# Fitting a minibinder to a RelE/ParE family toxin

The surface we are covering runs along the target's helices, across neighbouring strands and into the loops beside them, mixing aromatic and methionine side chains with polar ones. It belongs to a RelE/ParE family toxin from a type II toxin-antitoxin system of Enterobacterales. Our binder has 86 residues and lays two helices against it.

Target sequence: MACYKLTEDAREDLREIKGFSLKQFGGLVARDYLAGMRVTLQHLAEMPHMGTDEAEDLLPGVWSFPYMSHAIYYRVVTEGITVIGIIHQSRLPRRLLNRER

Starting binder: DEEDEDEEELMEEFMEAFFKFIEFVIRKVKKVKKKKGGKHHHHKKLQAEFLVLTVKIQYKFFKKYNKNKKSIKKMKKLYKELMKLV

Modelled complex:
């Protein structure tokens, strides 16, 4: 049974996205945006190798997958994935380096 | 600053990203179909199918919430093009 888990930093990323989406678009839009992200995360947990391997360009063992205006960064684990960040596409993923340190 | 204009600008920013994403997926699917029997073909086919699934999720979202008729018309055209390939 594949599942996804979020690090505390990834949970904070989601909270930030929720707050931004609520402010900009209201509750219905924000809810559906996040619901679609959760569906994507579950599918990714079931098929983790479908993303892009970021080992050479970012960090060993990190993969990425795009969702709308964000990129999902995750590690593959025995029973699915662990999401380590959800970063807006306009930002450099350097925030992940600080988290791994 | 007017909040209505900011919301429309942000929604259109998301739509432009989605157009680029659909176009990328269309190119990916075409490439996979063109190079059958190539190295890693099975993996690339599965990856393309997964990307198509993600397009469907975003299409449903934008169809529901984007009120710009011009952008929605373009989105539907690109979506139909992709669905013809798969």
């Amino acid at each position: 049974m594949a599942c996804y888990k979020l690090t505390e930093d990834a949970r904070e990323d989601l909270r930030e996205i929720k707050g931004f989406s609520l402010k900009q678009f209201g509750g219905l839009v924000a809810r559906d945006y996040l619901a679609g992200m959760r569906v994507t995360l579950q599918h990714l947990a079931e098929m983790p190798h479908m993303g892009t391997d970021e080992a050479e360009d970012l960090l060993p063992g990190v993969w990425s997958f795009p969702y709308m205006s964000h990129a999902i960064y995750y590690r593959v684990v025995t029973e699915g994935i662990t999401v380590i960040g959800i970063i807006h596409q306009s930002r450099l993923p350097r925030r992940l380096l600080n988290r791994e340190r | 600053d007017e909040e209505d204009e900011d919301e429309e600008e942000l929604m259109e920013e998301f739509m432009e990203a989605f157009f680029k994403f659909i176009e990328f997926v269309i190119r990916k699917v075409k490439k996979v179909k063109k190079k059958k029997g190539g190295k890693h073909h099975h993996h690339k086919k599965l990856q393309a199918e997964f990307l198509v699934l993600t397009v469907k999720i975003q299409y449903k979202f934008f169809k529901k919430y984007n009120k710009n008729k011009k952008s929605i018309k373009k989105m539907k055209k690109l979506y139909k093009e992709l669905m013809k390939l798969v």

Every structure and binding effect here is computed, and none is measured. We compare each mutant with the baseline, the best design so far.

## 1. Phe14→Trp and Phe61→Asp

With Phe14→Trp and Phe61→Asp, the mutant is inferior by the score. In the baseline, Phe14 on the first helix rests against target Phe25 and Ser69, while Phe61 on the second covers target Val29, Asp32, Tyr33 and Met68. The mutant cannot be placed reliably. Tryptophan may be too bulky, or the new aspartate may repel Asp32.

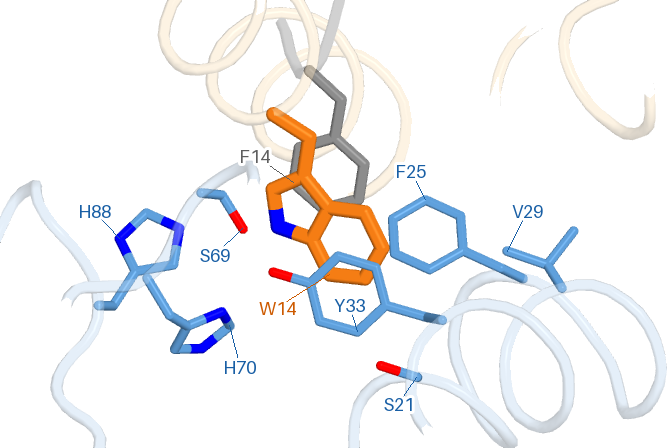
Phe14→Trp near target Phe25, Tyr33 and Ser69, with the old side chain gray, the new one orange and target residues blue. Dashes in these pictures mark polar contacts in a single prediction; the text counts only contacts that most of the models share.

## 2. Ile57→Leu and Gln58→Met

Ile57→Leu with Gln58→Met is level with the baseline by the score. On the second helix, leucine covers target Gly36 and Val39 just as isoleucine does. Methionine keeps the glutamine's contact with target Met68 and adds Tyr67. These similarly sized replacements seem tolerated, but we keep neither.

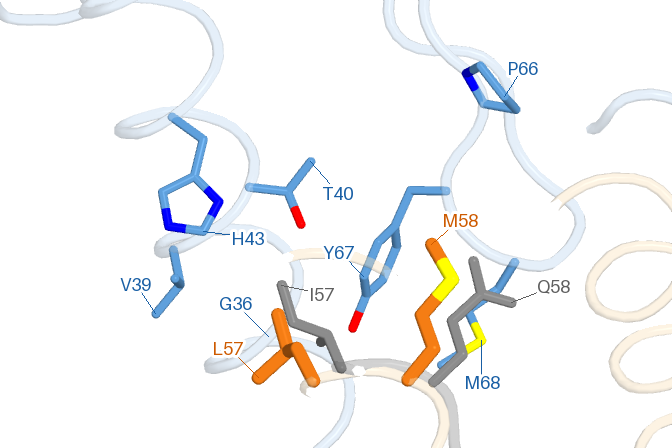
Ile57→Leu and Gln58→Met beside target Gly36, Val39, Tyr67 and Met68.

## 3. Leu53→Met and Phe61→Ile

The score rates Leu53→Met plus Phe61→Ile inferior. Leu53 ordinarily lies against target His43, but this mutant has no dependable pose to inspect. Isoleucine is hydrophobic, yet may lack the reach of the ring it replaces. We cannot separate that from the methionine's effect.

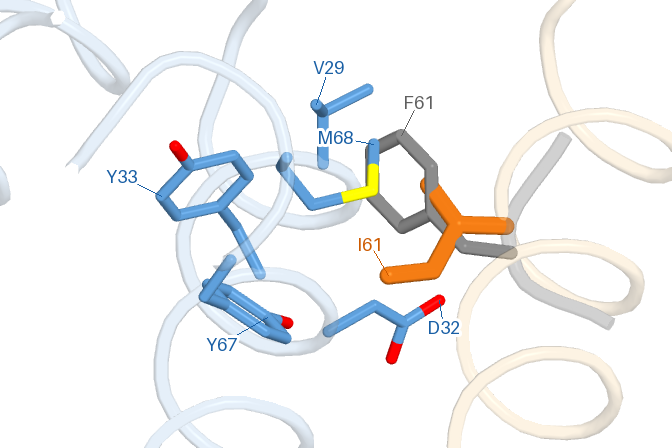
Phe61→Ile among target Val29, Asp32, Tyr33 and Met68.

## 4. Phe61→Tyr and Tyr65→Ile

Combining Phe61→Tyr and Tyr65→Ile gives an inferior mutant by the score. Tyr65, late in the second helix, touches target Leu28, Val29 and Asp32, and hydrogen-bonds to Asp32 and the Leu28 backbone. The mutant's position is uncertain. Losing this ring could be responsible, as could crowding from the new hydroxyl at 61.

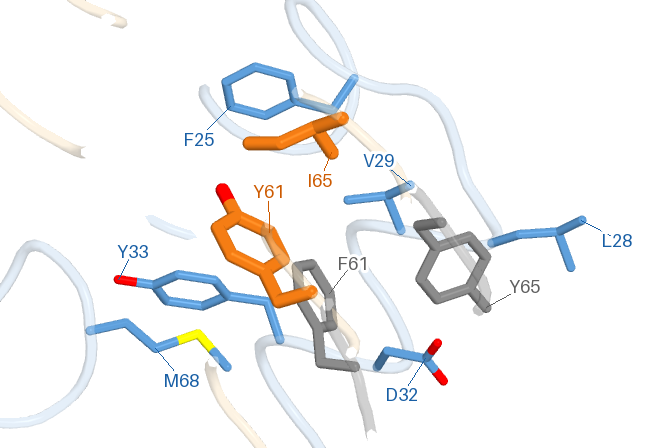
Phe61→Tyr and Tyr65→Ile near target Leu28, Val29, Asp32 and Tyr33.

## 5. Phe21→Leu and Phe50→Ala

Phe21→Leu and Phe50→Ala leave the score about where it is. The binder's Phe21 only grazes target Pro66, and leucine finds no lasting partner. Its Phe50 meets target His43, Leu44, Met50 and Phe65, whereas alanine retains only Met50. The contacts do not explain why so much lost packing costs so little. The baseline stands.

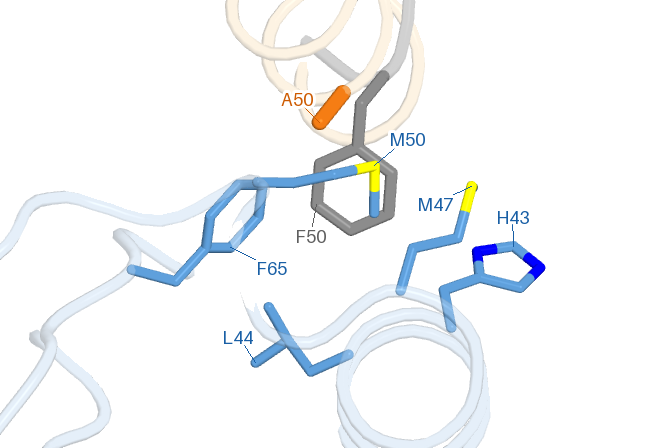
Phe50→Ala beside target His43, Leu44, Met50 and Phe65.

## 6. Leu10→Val

Leu10→Val is comparable by the score and is not retained. Valine, on the first helix, still reaches target Phe20, Gln24 and Phe25. This aromatic patch apparently accepts a slightly smaller hydrophobic partner.

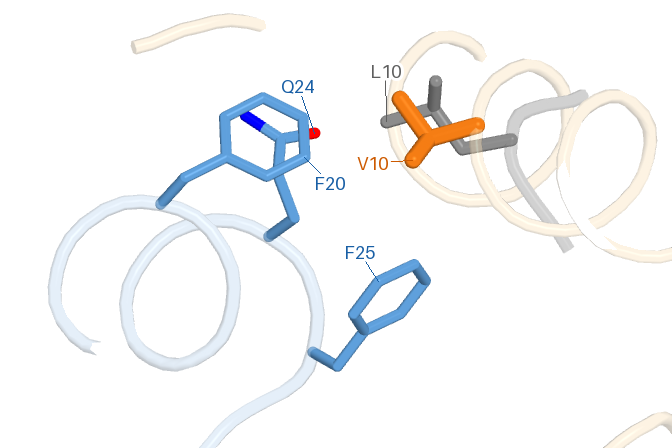
Leu10→Val against target Phe20, Gln24 and Phe25.

## 7. Tyr65→Lys

On its own, Tyr65→Lys is inferior by the score. We might expect lysine to pair with target Asp32, but no trustworthy pose emerges. A flexible, charged chain is probably a poor substitute for a ring lying across target Leu28 and Val29.

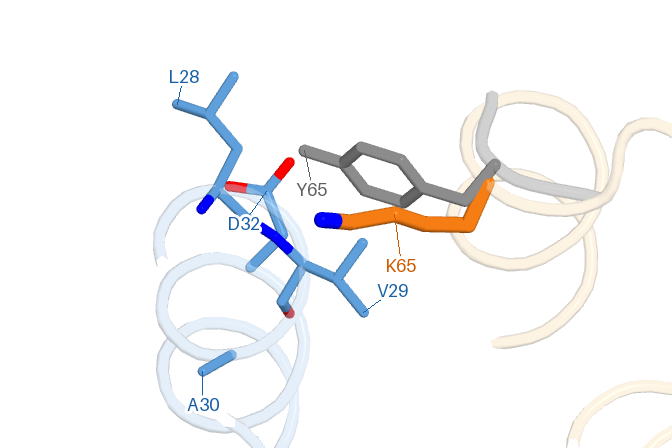
Tyr65→Lys, overlaid on the earlier design's pose, near target Leu28, Val29 and Asp32.

## 8. Gln47→Ile

Gln47→Ile is far superior by the score. Glutamine, on the second helix, touches target Met50; isoleucine engages both Met47 and Met50. A branched hydrocarbon plausibly suits these methionines better than a polar amide does.

Other contacts shift too. The binder's Phe14 gains target Tyr33 and its Phe21 gains target Phe65, while its Phe50 trades target Leu44 and Phe65 for Glu46. Its Tyr65 loses the backbone hydrogen bond. This mutant becomes the baseline.

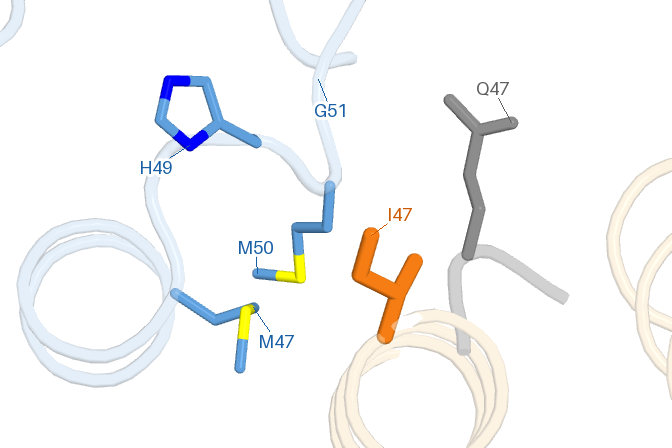
Gln47→Ile beside target Met47, His49 and Met50.

## 9. Ala17→Tyr and Phe50→Tyr

Next come Ala17→Tyr and Phe50→Tyr, which together are superior by the score. On the first helix, alanine scarcely reaches the target, whereas tyrosine settles against its Met68, Ser69, His88 and Gln89. At binder position 50, the ring keeps target His43, Glu46, Met47 and Met50, and gains a hydrogen bond to Glu46. Either the added packing or the new bond could help, and both changes enter the baseline.

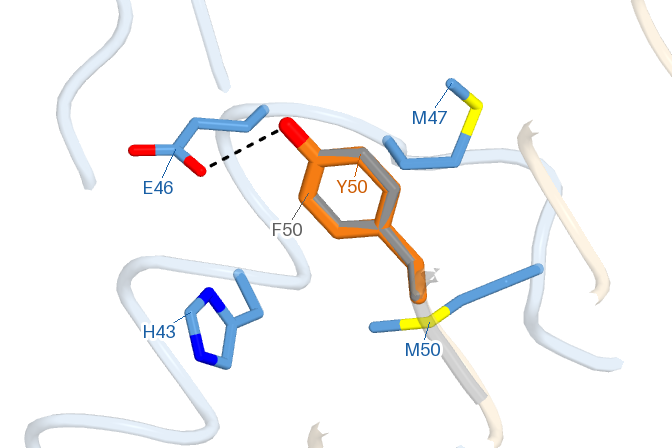
Phe50→Tyr among target His43, Glu46, Met47 and Met50.

## 10. Asp1→Gln and His43→Glu

Changing the binder by Asp1→Gln and His43→Glu makes little difference to the score. Position 1, at the chain's tip, holds no stable contact either way. The histidine merely brushes target Met47 and His49, and glutamate brushes only His49. Both sites seem peripheral, and we keep the baseline.

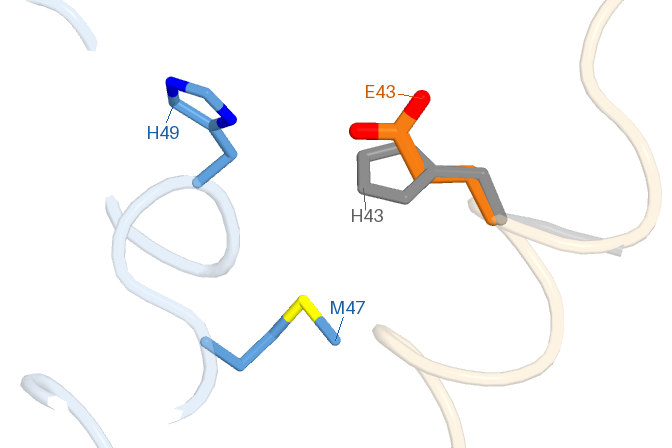
The binder's His43→Glu near target Met47 and His49.

## 11. Glu7→Gln

Glu7→Gln is roughly equivalent by the score. Early in the first helix, glutamate lies against target Phe25. Glutamine keeps that contact, adds Gln24 and hydrogen-bonds to its backbone. A bond at this edge may simply replace one with water. We leave the change behind.

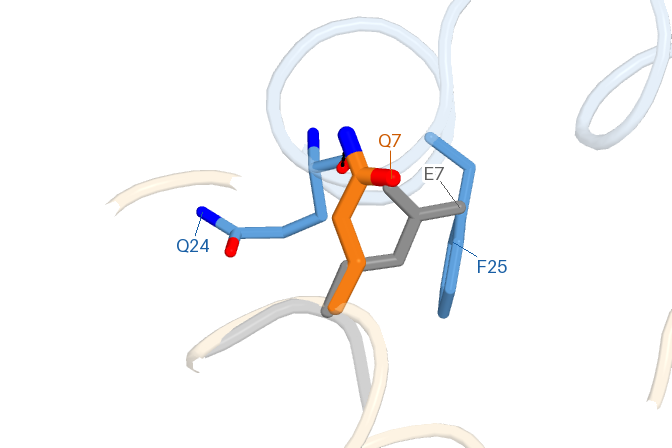
Glu7→Gln beside target Gln24 and Phe25.

## 12. Leu10→Ala and Phe61→Asp

By the score, Leu10→Ala with Phe61→Asp is far inferior. No reliable pose remains. Alanine offers little to target Phe20 and Phe25, while aspartate would put charge beside Asp32, where a ring otherwise covers Val29, Tyr33 and Met68. Weakening both helices' hydrophobic contacts at once may explain the size of the drop.

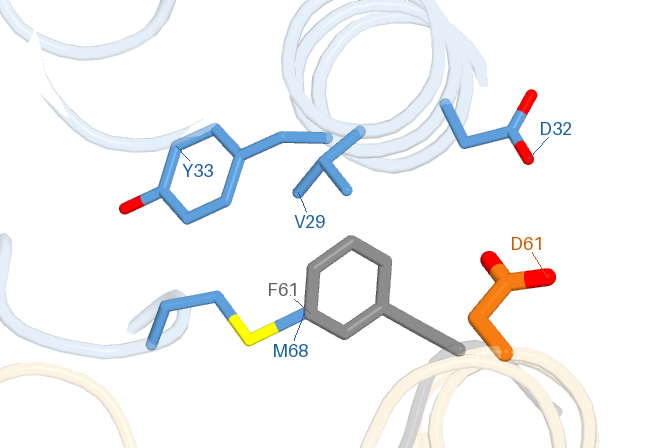
Phe61→Asp, overlaid on the earlier design's pose, near target Val29, Asp32, Tyr33 and Met68.

## 13. Tyr17→Gly and Leu51→Gln

The mutant carrying Tyr17→Gly and Leu51→Gln is inferior by the score. Glycine gives up the ring's packing, only skimming target Met68 and Gln89, and may also loosen the helix. On the second helix, Leu51 meets target Met50 and Phe65; glutamine loses Phe65 but hydrogen-bonds to the Met50 backbone. Binder Gln58 also gains a bond to the target's Met68 backbone. The new bonds apparently cannot make up for the losses.

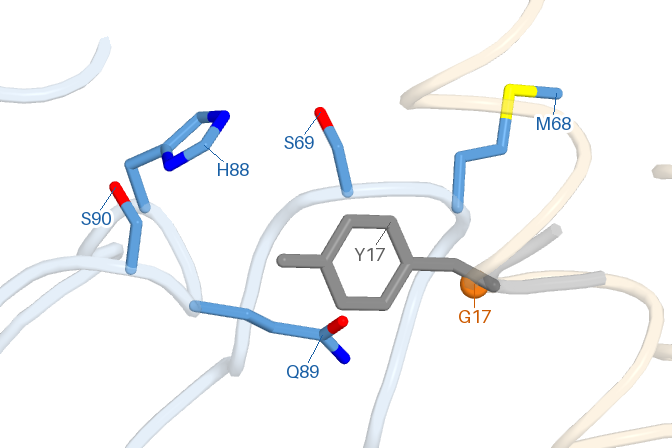
Tyr17→Gly near target Met68, Ser69, His88 and Gln89.

## 14. Thr54→Ala

For Thr54→Ala, the score is essentially unchanged. Threonine, midway along the second helix, touches target His43, Met50 and Phe65, and alanine keeps only Phe65. Perhaps those lost contacts contribute little, or alanine's preference for helices compensates. Threonine stays.

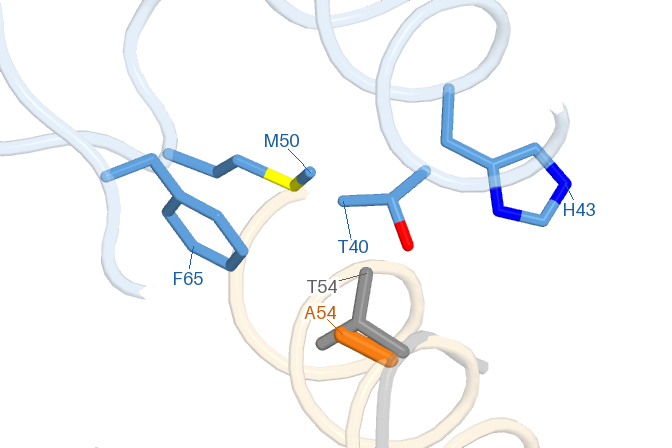
Thr54→Ala among target His43, Met50 and Phe65.

## 15. Glu13→Leu and Tyr65→Phe

Glu13→Leu and Tyr65→Phe together are on a par with the baseline by the score. Position 13 loses only a glancing contact with target His88. Phenylalanine gives up the hydrogen bond to target Asp32, but still lies against it and Val29, and adds Leu28. Compared with lysine, this suggests that the ring matters more than its hydroxyl. Neither change is kept.

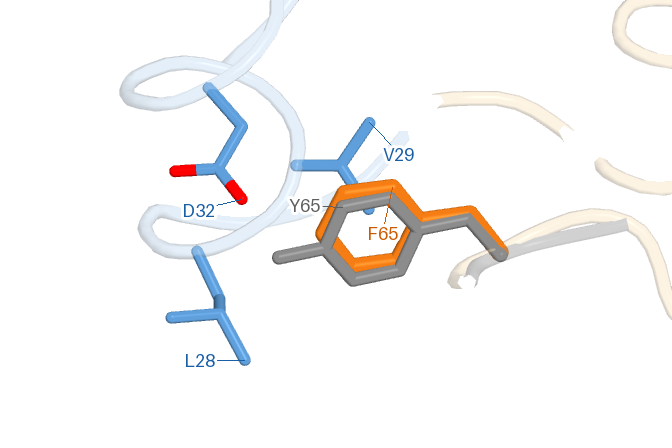
Tyr65→Phe against target Leu28, Val29 and Asp32.

## 16. Phe14→Met and Phe62→Leu

Phe14→Met paired with Phe62→Leu is superior by the score. Methionine keeps target Phe25 and Tyr33 and exchanges Ser69 for Met68. On the second helix, leucine retains the old ring's contact with Met68. Slimmer hydrophobic side chains may fit around that methionine more easily, though we cannot credit either alone. Both join the baseline.

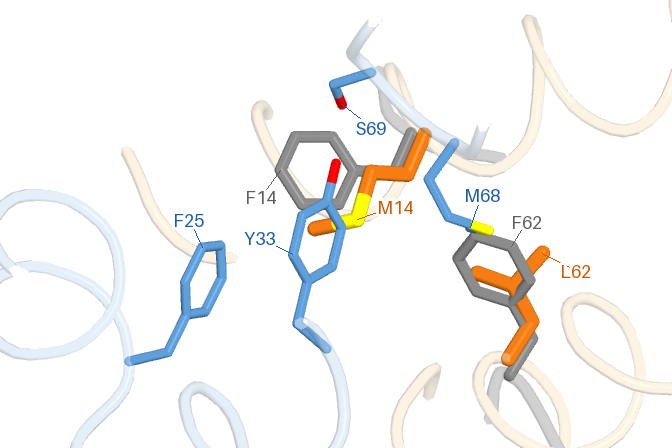
Phe14→Met and Phe62→Leu near target Phe25, Tyr33, Met68 and Ser69.

## 17. Glu7→Tyr

The score finds Glu7→Tyr much the same as the baseline. Glutamate here touches target Gln24 and Phe25, while tyrosine touches only Phe25. As with glutamine, this edge position seems permissive, and glutamate remains.

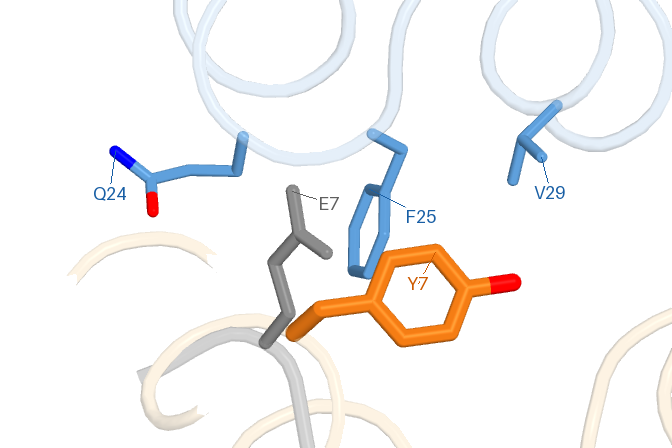
Glu7→Tyr beside target Gln24, Phe25 and Val29.

## 18. Tyr17→His and Ile47→Val

With Tyr17→His and Ile47→Val, we get a near tie by the score. Histidine keeps target Gln89 and swaps Ser69 for Met68. Valine loses target His49 but holds Met47 and Met50. A ring at one site and a branched hydrophobic group at the other seem sufficient. The baseline is unchanged.

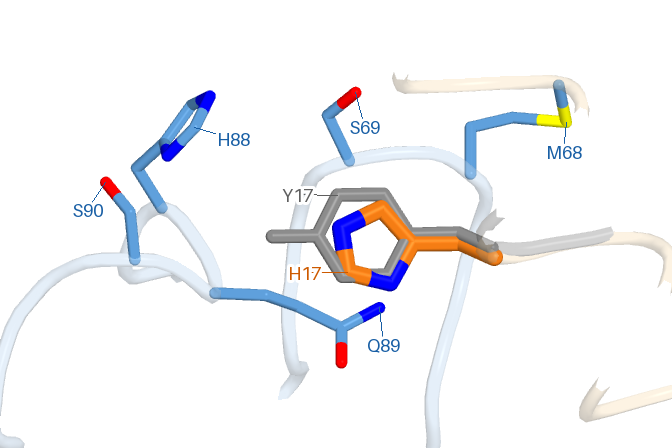
Tyr17→His near target Met68, Ser69, His88 and Gln89.

## 19. Asn66→Leu

Asn66→Leu is about equal by the score. In the loop after the second helix, neither side chain makes sustained contact with the target, so the added hydrophobic surface presumably has nothing to cover. We keep asparagine.

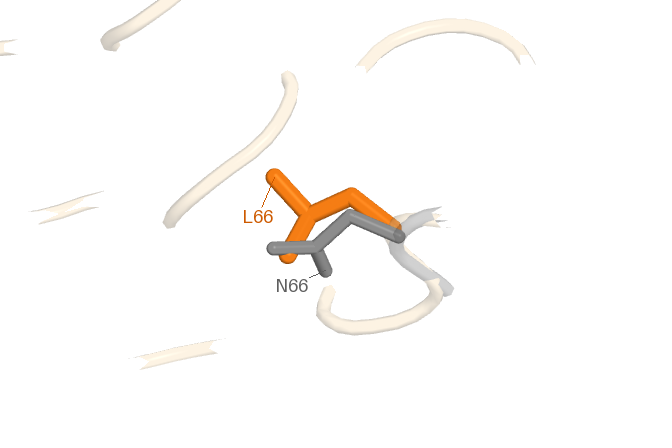
Asn66→Leu, with no target residue close enough to draw.

## What this target wants from a binder

The best design is mutant 16, carrying Phe14→Met, Ala17→Tyr, Gln47→Ile, Phe50→Tyr and Phe62→Leu. It is far superior to the start by the score, and its interface is predicted with confidence.

Final binder: DEEDEDEEELMEEMMEYFFKFIEFVIRKVKKVKKKKGGKHHHHKKLIAEYLVLTVKIQYKFLKKYNKNKKSIKKMKKLYKELMKLV

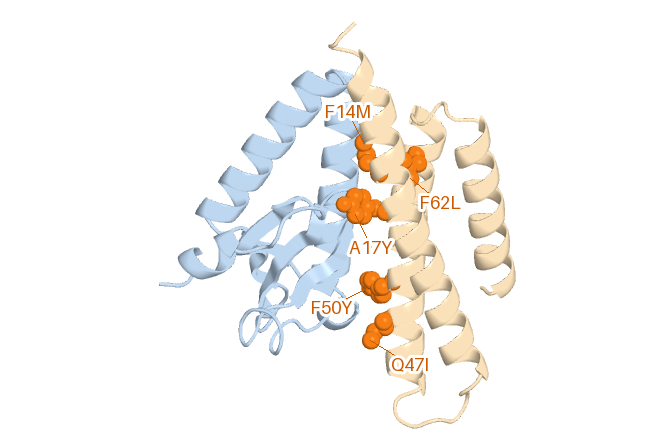
The final complex, with the target pale blue, the binder pale orange and side chains that differ from the start as orange spheres.

The predictions favor a branched hydrophobic residue at binder position 47, against target Met47 and Met50; this is the only gain traced to a single change. They also favor two pairs: tyrosines at 17 and 50, facing target Gln89 and Glu46 respectively, and methionine at 14 with leucine at 62, around target Met68.

Elsewhere they favor preserving hydrophobic cover: leucine or valine at binder position 10 against target Phe20 and Phe25, Leu51 against target Met50 and Phe65, and isoleucine or leucine at 57 over target Gly36 and Val39. Near target Val29 and Asp32, they favor phenylalanine at 61 and an aromatic ring at 65, while binder Lys64 retains its salt bridge to Asp32. Every mutant replacing Phe61 is inferior, although each carries a second change.

The predictions argue against putting charge in place of those two rings, and against combining glycine at 17 with a polar residue at 51. Binder positions 1, 7, 13, 43 and 66 tolerate the changes tried, and an extra hydrogen bond is no guarantee of better predicted binding.